# Mutating a minibinder against a glutaredoxin domain

The starting design is a 93-residue minibinder that rests two helices and their connecting loop against its target, a glutaredoxin domain-containing protein from Euplotes crassus.

Starting design: DEEEFDEGNEEVAIFLRRLMNGFEDFINDPAEQNEKSLIWYVKKLSPNASRFVRELAKLSKREAAYRFYSFLRKKFSKRRLRKFARRFGLKVQ

Target: MGCTFSQDSSGSPSKGMMKSSVDELIDTNPVMIFSKSYCPFCNKAKQLLSKLNVRYKSIELDQVREGTRMQSLLRAKSGQSTVPNIYINKQHIGGSDDLERKFHTKELHALLDQAGVSHS

Here is the predicted structure of the unmutated complex.
């Protein structure tokens, strides 16, 4: 799997404005969690999605070389500097509390339906 | 020596490593999610976790690290906290 522009055959304008690894992950994964392996509320968010049988992608920012840079990019993109940082259908959901709130108000089910994501 | 057995307890070493990571995140960015994450770890060691963590936010990073080290020394040996002291540049003893 690679970005549509990963082959680097594009002209100048596309090179300067091509997707970051953060944008690529968000665009290619309907449910995306930016996480850290030691974060208990990252685990809480993952557990909620797993209970709903939702397939999600996660990346552990403390375990990847570009993790600090990715966290900075996420802050610039979303206004949120912390993890978990959750995106569904390319929309910024927020952290663990925001995900739970949307679950309890049934907004999460609607978002997953709109994203074409199977769930319980 | 007893230090080897302390280092050999993988569960404690993992807990301390994760606690140190949570502490570092918090002192570098005391946002609510980082505060809650650090409180979650400290609660395993003390019933006064929330007050303690909020008080850390009022200190400089250096002062907070020394205060946290002193707190941890009540629960863990100096040898188990050697990596903490080194990571945060503490002069201890």
């Amino acid at each position: 799997m690679g970005c549509t522009f990963s082959q680097d055959s594009s002209g100048s304008p596309s090179k300067g404005m091509m997707k970051s690894s953060v944008d690529e992950l968000i665009d290619t994964n309907p449910v995306m969690i930016f996480s850290k392996s030691y974060c208990p509320f990252c685990n809480k968010a993952k557990q909620l999605l797993s209970k709903l049988n939702v397939r999600y992608k996660s990346i552990e920012l403390d375990q990847v070389r570009e993790g600090t840079r990715m966290q900075s990019l996420l802050r610039a993109k979303s206004g949120q500097s912390t993890v978990p940082n959750i995106y569904i259908n390319k929309q910024h959901i927020g952290g663990s509390d925001d995900l739970e709130r949307k679950f309890h108000t049934k907004e999460l089910h609607a978002l997953l339906d709109q994203a074409g994501v199977s769930h319980s | 020596d007893e230090e080897e057995f302390d280092e050999g307890n993988e569960e404690v070493a993992i807990f301390l490593r994760r606690l140190m990571n949570g502490f570092e995140d918090f002192i570098n960015d005391p946002a609510e999610q980082n505060e809650k994450s650090l409180i979650w770890y400290v609660k395993k060691l003390s019933p006064n976790a929330s007050r303690f963590v909020r008080e850390l936010a009022k200190l400089s990073k250096r002062e907070a690290a020394y205060r946290f080290y002193s707190f941890l020394r009540k629960k863990f040996s100096k040898r188990r906290l050697r990596k903490f002291a080194r990571r945060f540049g503490l002069k201890v003893q």

The binder's first helix lies against target Tyr38, its loop reaches target Ser81, and its second helix covers target Pro40 and Phe41. Below, residues belong to the binder unless marked as the target's. All structures and effects come from computed predictions, not measurements.

## p.Gly22Ala/p.Gln33Glu

First-helix Gly22 grazes target Tyr38, while second-helix Gln33 hydrogen-bonds to target Thr82 and the backbone of target Val83, Pro84 and Ser96. What do alanine and glutamate do here?

The modelled interaction is about unchanged, and the starting design stays. Ala22 remains marginal, and Glu33 only packs against target Thr82, suggesting that those hydrogen bonds are dispensable.

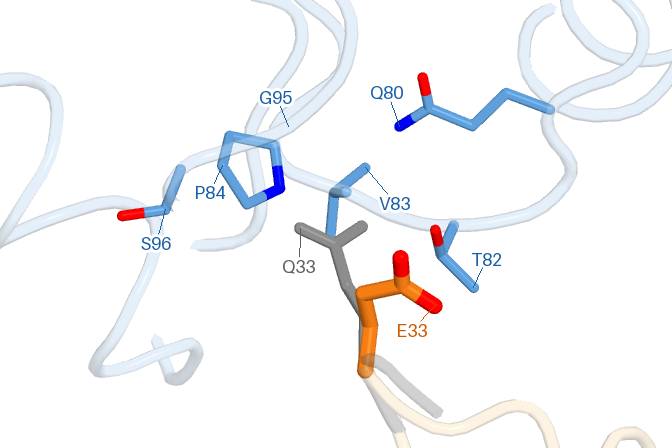
Mutation p.Gln33Glu near target Thr82, Val83, Pro84 and Ser96, with the old side chain gray, the new orange and target residues blue. Each close-up shows one of several predicted models, with close polar atoms joined by dashes; the discussion ignores those that don't recur across predictions.

## p.Asn21Leu/p.Ser37Ala

First-helix Asn21 leans on target Tyr38, and second-helix Ser37 on target Pro40. What if both become nonpolar?

The modelled interaction holds roughly level, so neither mutation is kept. Leu21 still meets target Tyr38, and Ala37 touches target Pro40 and Phe41. Neither site appears to need a polar group.

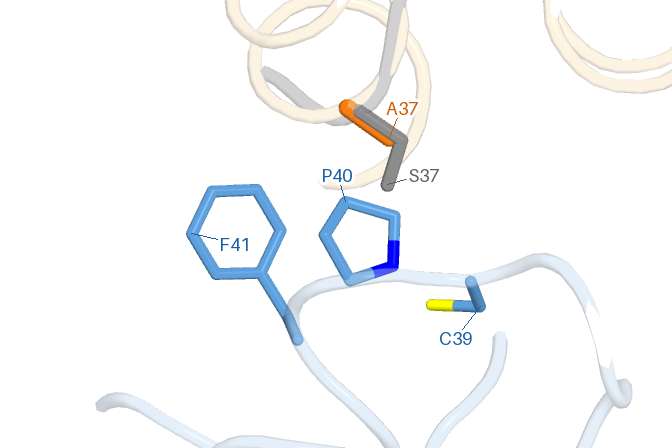
Mutation p.Ser37Ala beside target Cys39, Pro40 and Phe41.

## p.Arg18Val/p.Trp40Ile

First-helix Arg18 lies against target Tyr38, and second-helix Trp40 against target Pro40. How do smaller, branched residues fare?

The modelled interaction gets far weaker, and the mutant, which cannot be placed reliably, is dropped. Losing tryptophan's broad ring against proline may matter, but valine could also be responsible.

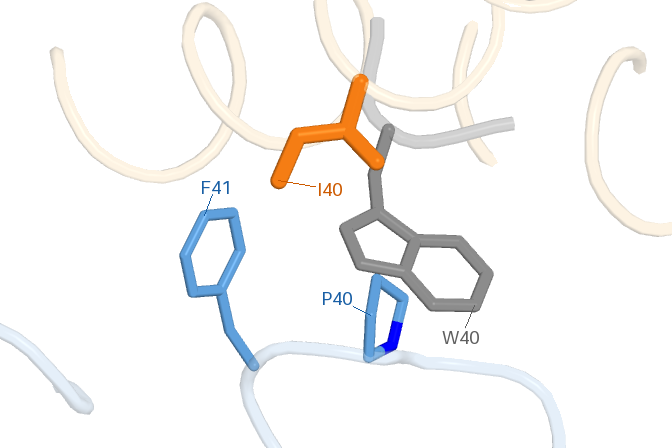
Mutation p.Trp40Ile beside target Pro40 and Phe41.

## p.Arg18His/p.Gly22Ser

Arg18 contacts target Tyr38, which Gly22 only brushes. What follows from histidine and serine?

The modelled interaction gets stronger, making this the best design so far. Both residues keep their predecessors' contacts, while Gln33 gains target Phe41 and loses hydrogen bonds to target Thr82, Val83 and Ser96. These contacts do not explain the gain; perhaps histidine suits the tyrosine ring, or replacing glycine steadies the helix.

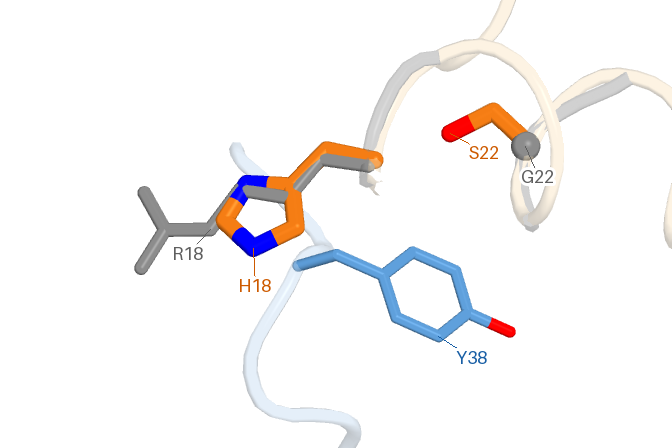
Mutations p.Arg18His/p.Gly22Ser around target Tyr38.

## p.Asn21Gly/p.Ser22Ala

Asn21 packs against target Tyr38, and Ser22 skims it. What happens with glycine and alanine?

A far weaker modelled interaction rules the pair out. Both new residues hardly reach target Tyr38, and Ser37 leaves target Pro40. Glycine may cost both packing and helix stability.

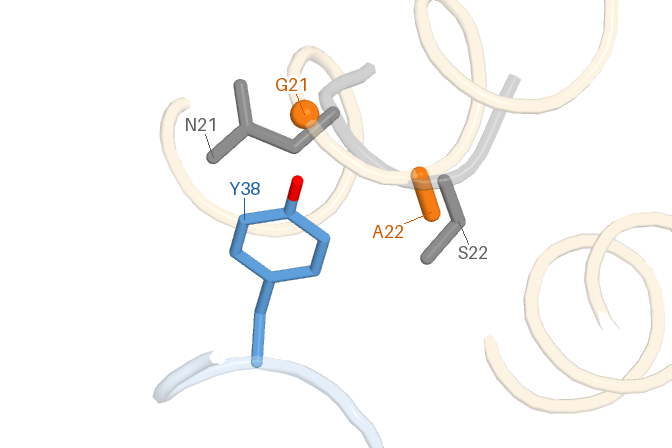
Mutations p.Asn21Gly/p.Ser22Ala around target Tyr38.

## p.Ala31Gln/p.Lys36Met

Loop residue Ala31 grazes target Thr82; second-helix Lys36 touches target Phe41 and forms a salt bridge with target Asp97. How do glutamine and methionine compare?

They weaken the modelled interaction and are discarded. Gln31 hydrogen-bonds to target Ser81 and meets target Thr82, while Met36 retains only target Phe41. The lost salt bridge plausibly outweighs the loop's gains.

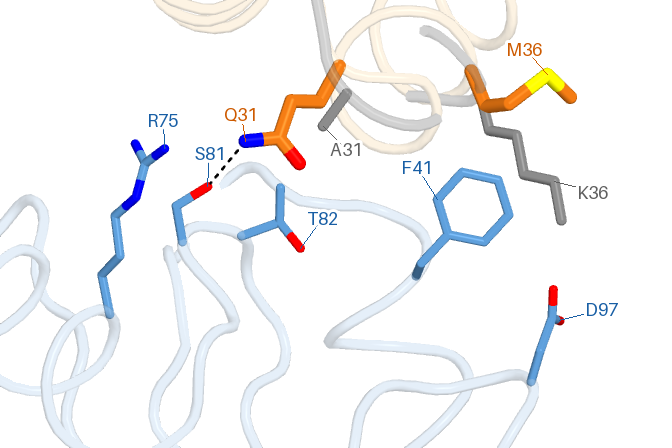
Mutations p.Ala31Gln/p.Lys36Met with target Phe41, Ser81, Thr82 and Asp97.

## p.Asn21Gly/p.Ser37Gln

Asn21 rests on target Tyr38, and Ser37 on target Pro40. What if the first shrinks to glycine and the second grows to glutamine?

The modelled interaction gets weaker, so neither is kept. The Gly21 backbone hydrogen-bonds to target Tyr38, Gln37 shifts to target Tyr38 and Cys39, and Tyr41 loses target Pro40. Glycine's flexibility or glutamine's bulk may disturb the fit.

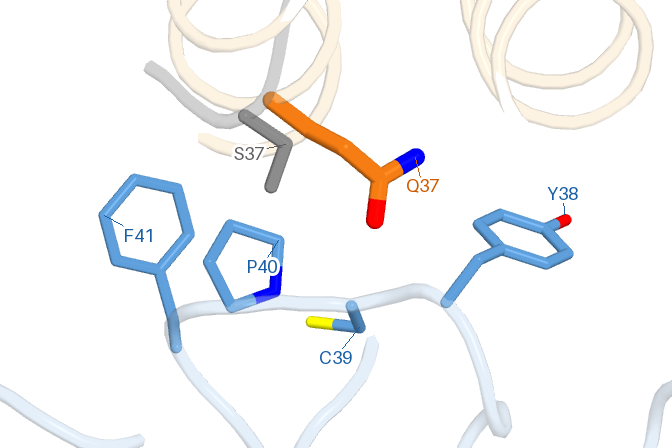
Mutation p.Ser37Gln beside target Tyr38, Cys39, Pro40 and Phe41.

## p.Asn21Asp/p.Tyr41Val

Asn21 touches target Tyr38; second-helix Tyr41 hydrogen-bonds to that residue's backbone and covers target Pro40. What do aspartate and valine bring?

This mutant is set aside with a far weaker modelled interaction and no dependable placement. Valine lacks tyrosine's reach and hydroxyl, a likely cost, though the added charge may contribute.

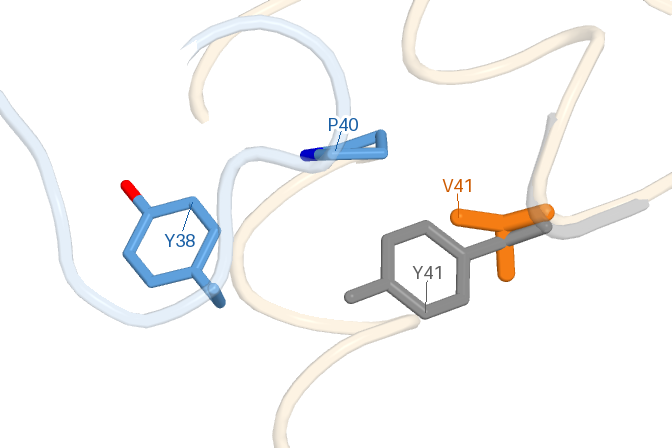
Mutation p.Tyr41Val, overlaid on the earlier pose, near target Tyr38 and Pro40.

## p.Ala31Ile/p.Lys36Asn

Ala31 brushes target Thr82, while Lys36 contacts target Phe41 and Asp97. Where do isoleucine and asparagine lead?

The modelled interaction becomes much weaker, the pose is uncertain, and both are dropped. Removing the salt bridge again accompanies a loss, although isoleucine's share is unknown.

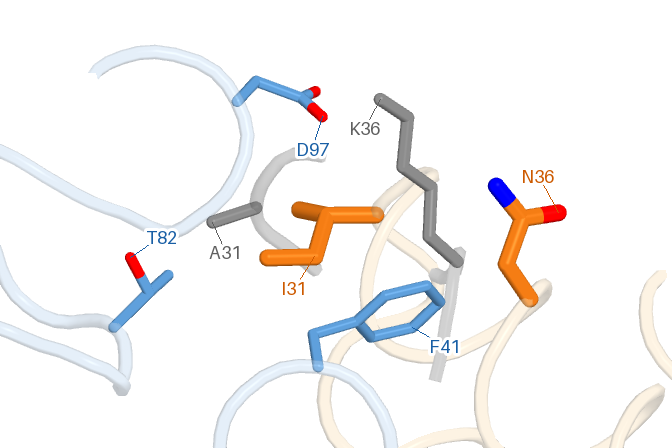
Mutations p.Ala31Ile/p.Lys36Asn with target Phe41, Thr82 and Asp97.

## p.Asp25Gln/p.Asp29His

First-helix Asp25 forms a salt bridge with target Lys36, and both packs against and hydrogen-bonds to target Tyr38. Loop residue Asp29 hydrogen-bonds to target Ser81. What if glutamine and histidine replace them?

The modelled interaction gets far weaker, leaving no trustworthy arrangement, and the aspartates stay. One or both carboxylates probably help position the binder.

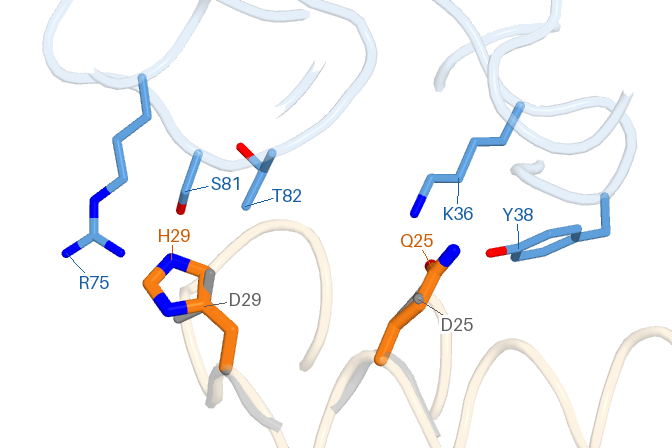
Mutations p.Asp25Gln/p.Asp29His, overlaid on the earlier pose, near target Lys36, Tyr38, Arg75 and Ser81.

## p.His18Gln/p.Ala31Ile

His18 lies against target Tyr38, and Ala31 skims target Thr82. How does the design respond to glutamine and isoleucine?

Its modelled interaction weakens sharply, with no clear pose, and the pair is rejected. Both Ile31 mutants fare badly, so branching may strain the loop, but neither isolates that mutation.

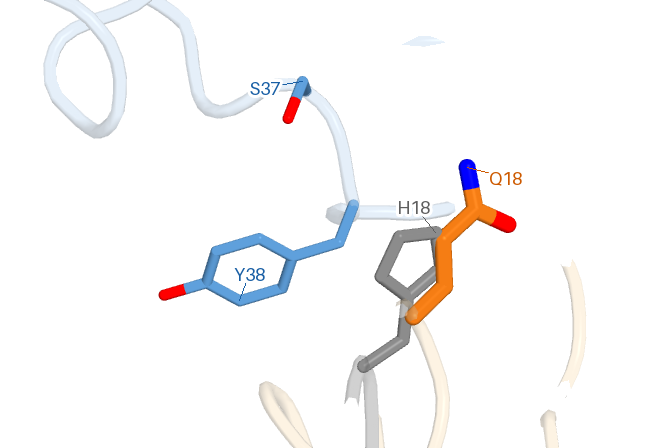
Mutation p.His18Gln beside target Ser37 and Tyr38.

## p.Ser22Ala/p.Asp25Asn

Ser22 grazes target Tyr38, while Asp25 engages target Lys36 and Tyr38. What comes of alanine and asparagine?

The result is a far weaker modelled interaction without a settled pose, and neither carries forward. Asparagine keeps aspartate's size without its charge, which points to the salt bridge, especially as Ala22 is tolerated in the first mutant.

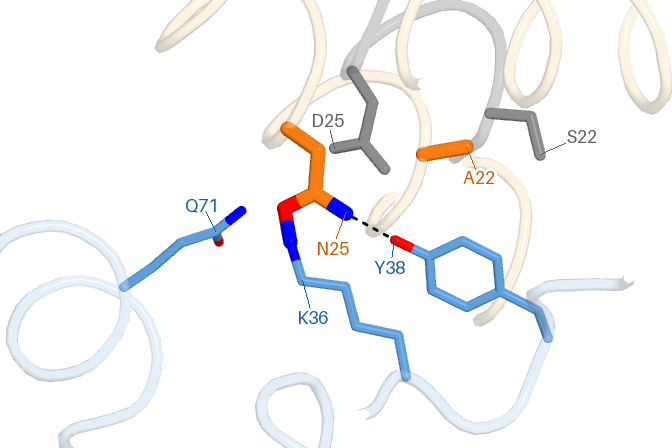
Mutations p.Ser22Ala/p.Asp25Asn near target Lys36, Tyr38 and Gln71.

## p.Asn21Ser/p.Asp29Lys

Asn21 meets target Tyr38, and Asp29 hydrogen-bonds to target Ser81. What is the effect of serine and lysine?

They make the modelled interaction much weaker and its geometry unreliable, so both are dropped. Lysine might be repelled by nearby target Arg75, or serine might offer too little packing.

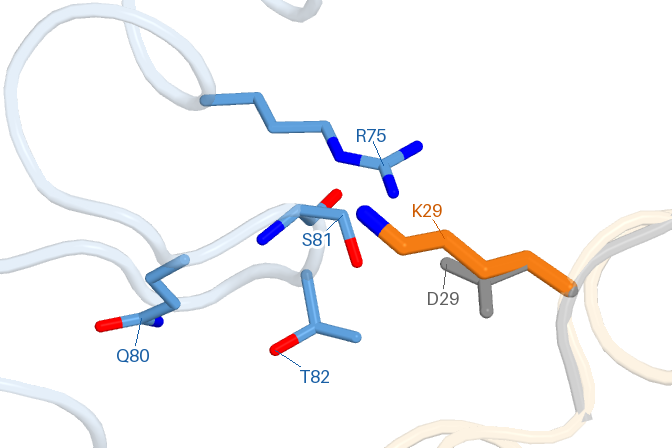
Mutation p.Asp29Lys, overlaid on the earlier pose, near target Arg75 and Ser81.

## p.His18Tyr/p.Asn21Thr

His18 and Asn21 both rest against target Tyr38. How do tyrosine and threonine perform?

The modelled interaction gets far weaker, and the best design so far stands. With no reliable pose to inspect, crowding by the larger ring and helix strain from branched threonine remain guesses.

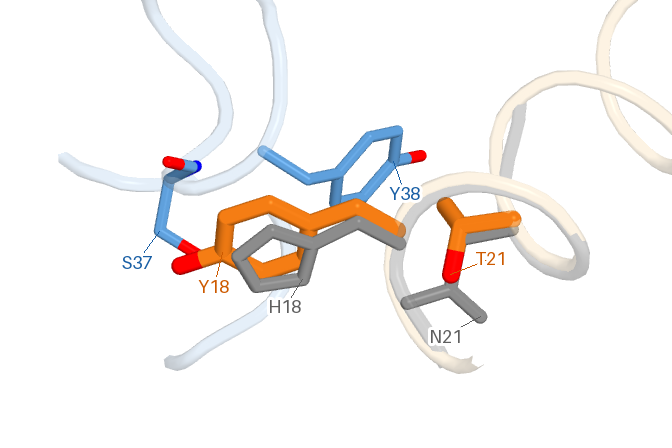
Mutations p.His18Tyr/p.Asn21Thr, overlaid on the earlier pose, near target Ser37 and Tyr38.

## p.Ser22Thr/p.Ala31Glu

Ser22 hardly reaches target Tyr38, and Ala31 only brushes target Thr82. What changes with threonine and glutamate?

The modelled interaction gets stronger, and this becomes the best design so far. Thr22 stays peripheral, while Glu31 packs against target Thr82. Gln33 leaves target Phe41 and regains hydrogen bonds to target Thr82 and Val83. A closer loop fit may outweigh Glu32's new approach to like-charged target Asp97, though neither mutation can be credited alone.

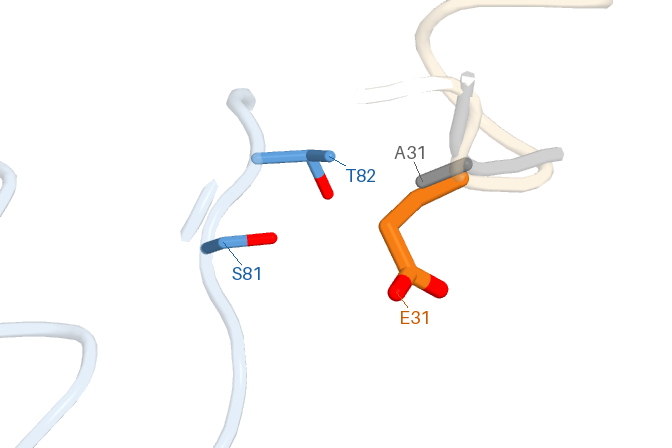
Mutation p.Ala31Glu beside target Ser81 and Thr82.

## p.Glu31Ser/p.Tyr41Phe

Glu31 rests on target Thr82; Tyr41 covers target Pro40 and hydrogen-bonds to the backbone of target Tyr38. What do serine and phenylalanine do?

The modelled interaction weakens, and neither is kept. The binder's Phe41 preserves the packing without the hydrogen bond, and Ser31 only grazes target Thr82. Gln33 loses its regained bonds. These losses probably outweigh the relief of Glu32 parting from target Asp97.

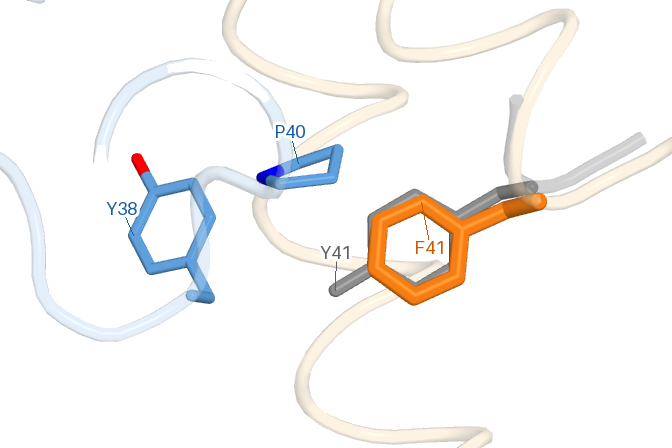
Mutation p.Tyr41Phe beside target Tyr38 and Pro40.

## p.Arg18His/p.Gly22Thr/p.Ala31Glu

The best design overall carries these three mutations, with a confidently predicted interface and a stronger modelled interaction than the start.

Final design: DEEEFDEGNEEVAIFLRHLMNTFEDFINDPEEQNEKSLIWYVKKLSPNASRFVRELAKLSKREAAYRFYSFLRKKFSKRRLRKFARRFGLKVQ

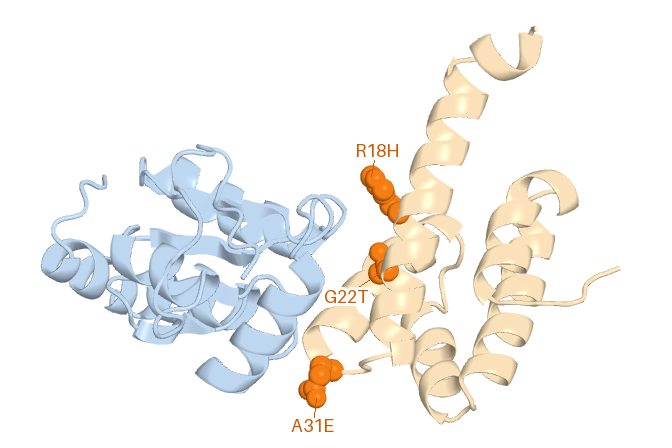
The final complex, with the target pale blue, the binder pale orange and side chains that differ from the start as orange spheres.

Because the mutations come in pairs, preferences at single positions are inferences. Around target Tyr38, the predictions favor histidine at 18, a medium-sized side chain such as asparagine or leucine at 21, and a small hydroxyl-bearing residue at 22. They favor complementary charges, with Asp25 facing target Lys36 and the binder's Lys36 facing target Asp97, and loop residues Asp29 and Glu31 against target Ser81 and Thr82.

Over target Pro40, they favor a small residue at 37 and the aromatics Trp40, which also reaches target Phe41 in the final design, and Tyr41 with its hydroxyl. Position 33 appears to accept glutamine or glutamate. The predictions argue against glycine at 21, isoleucine at 31, shrinking the aromatics, and removing or reversing the charges at 25, 29 and 36.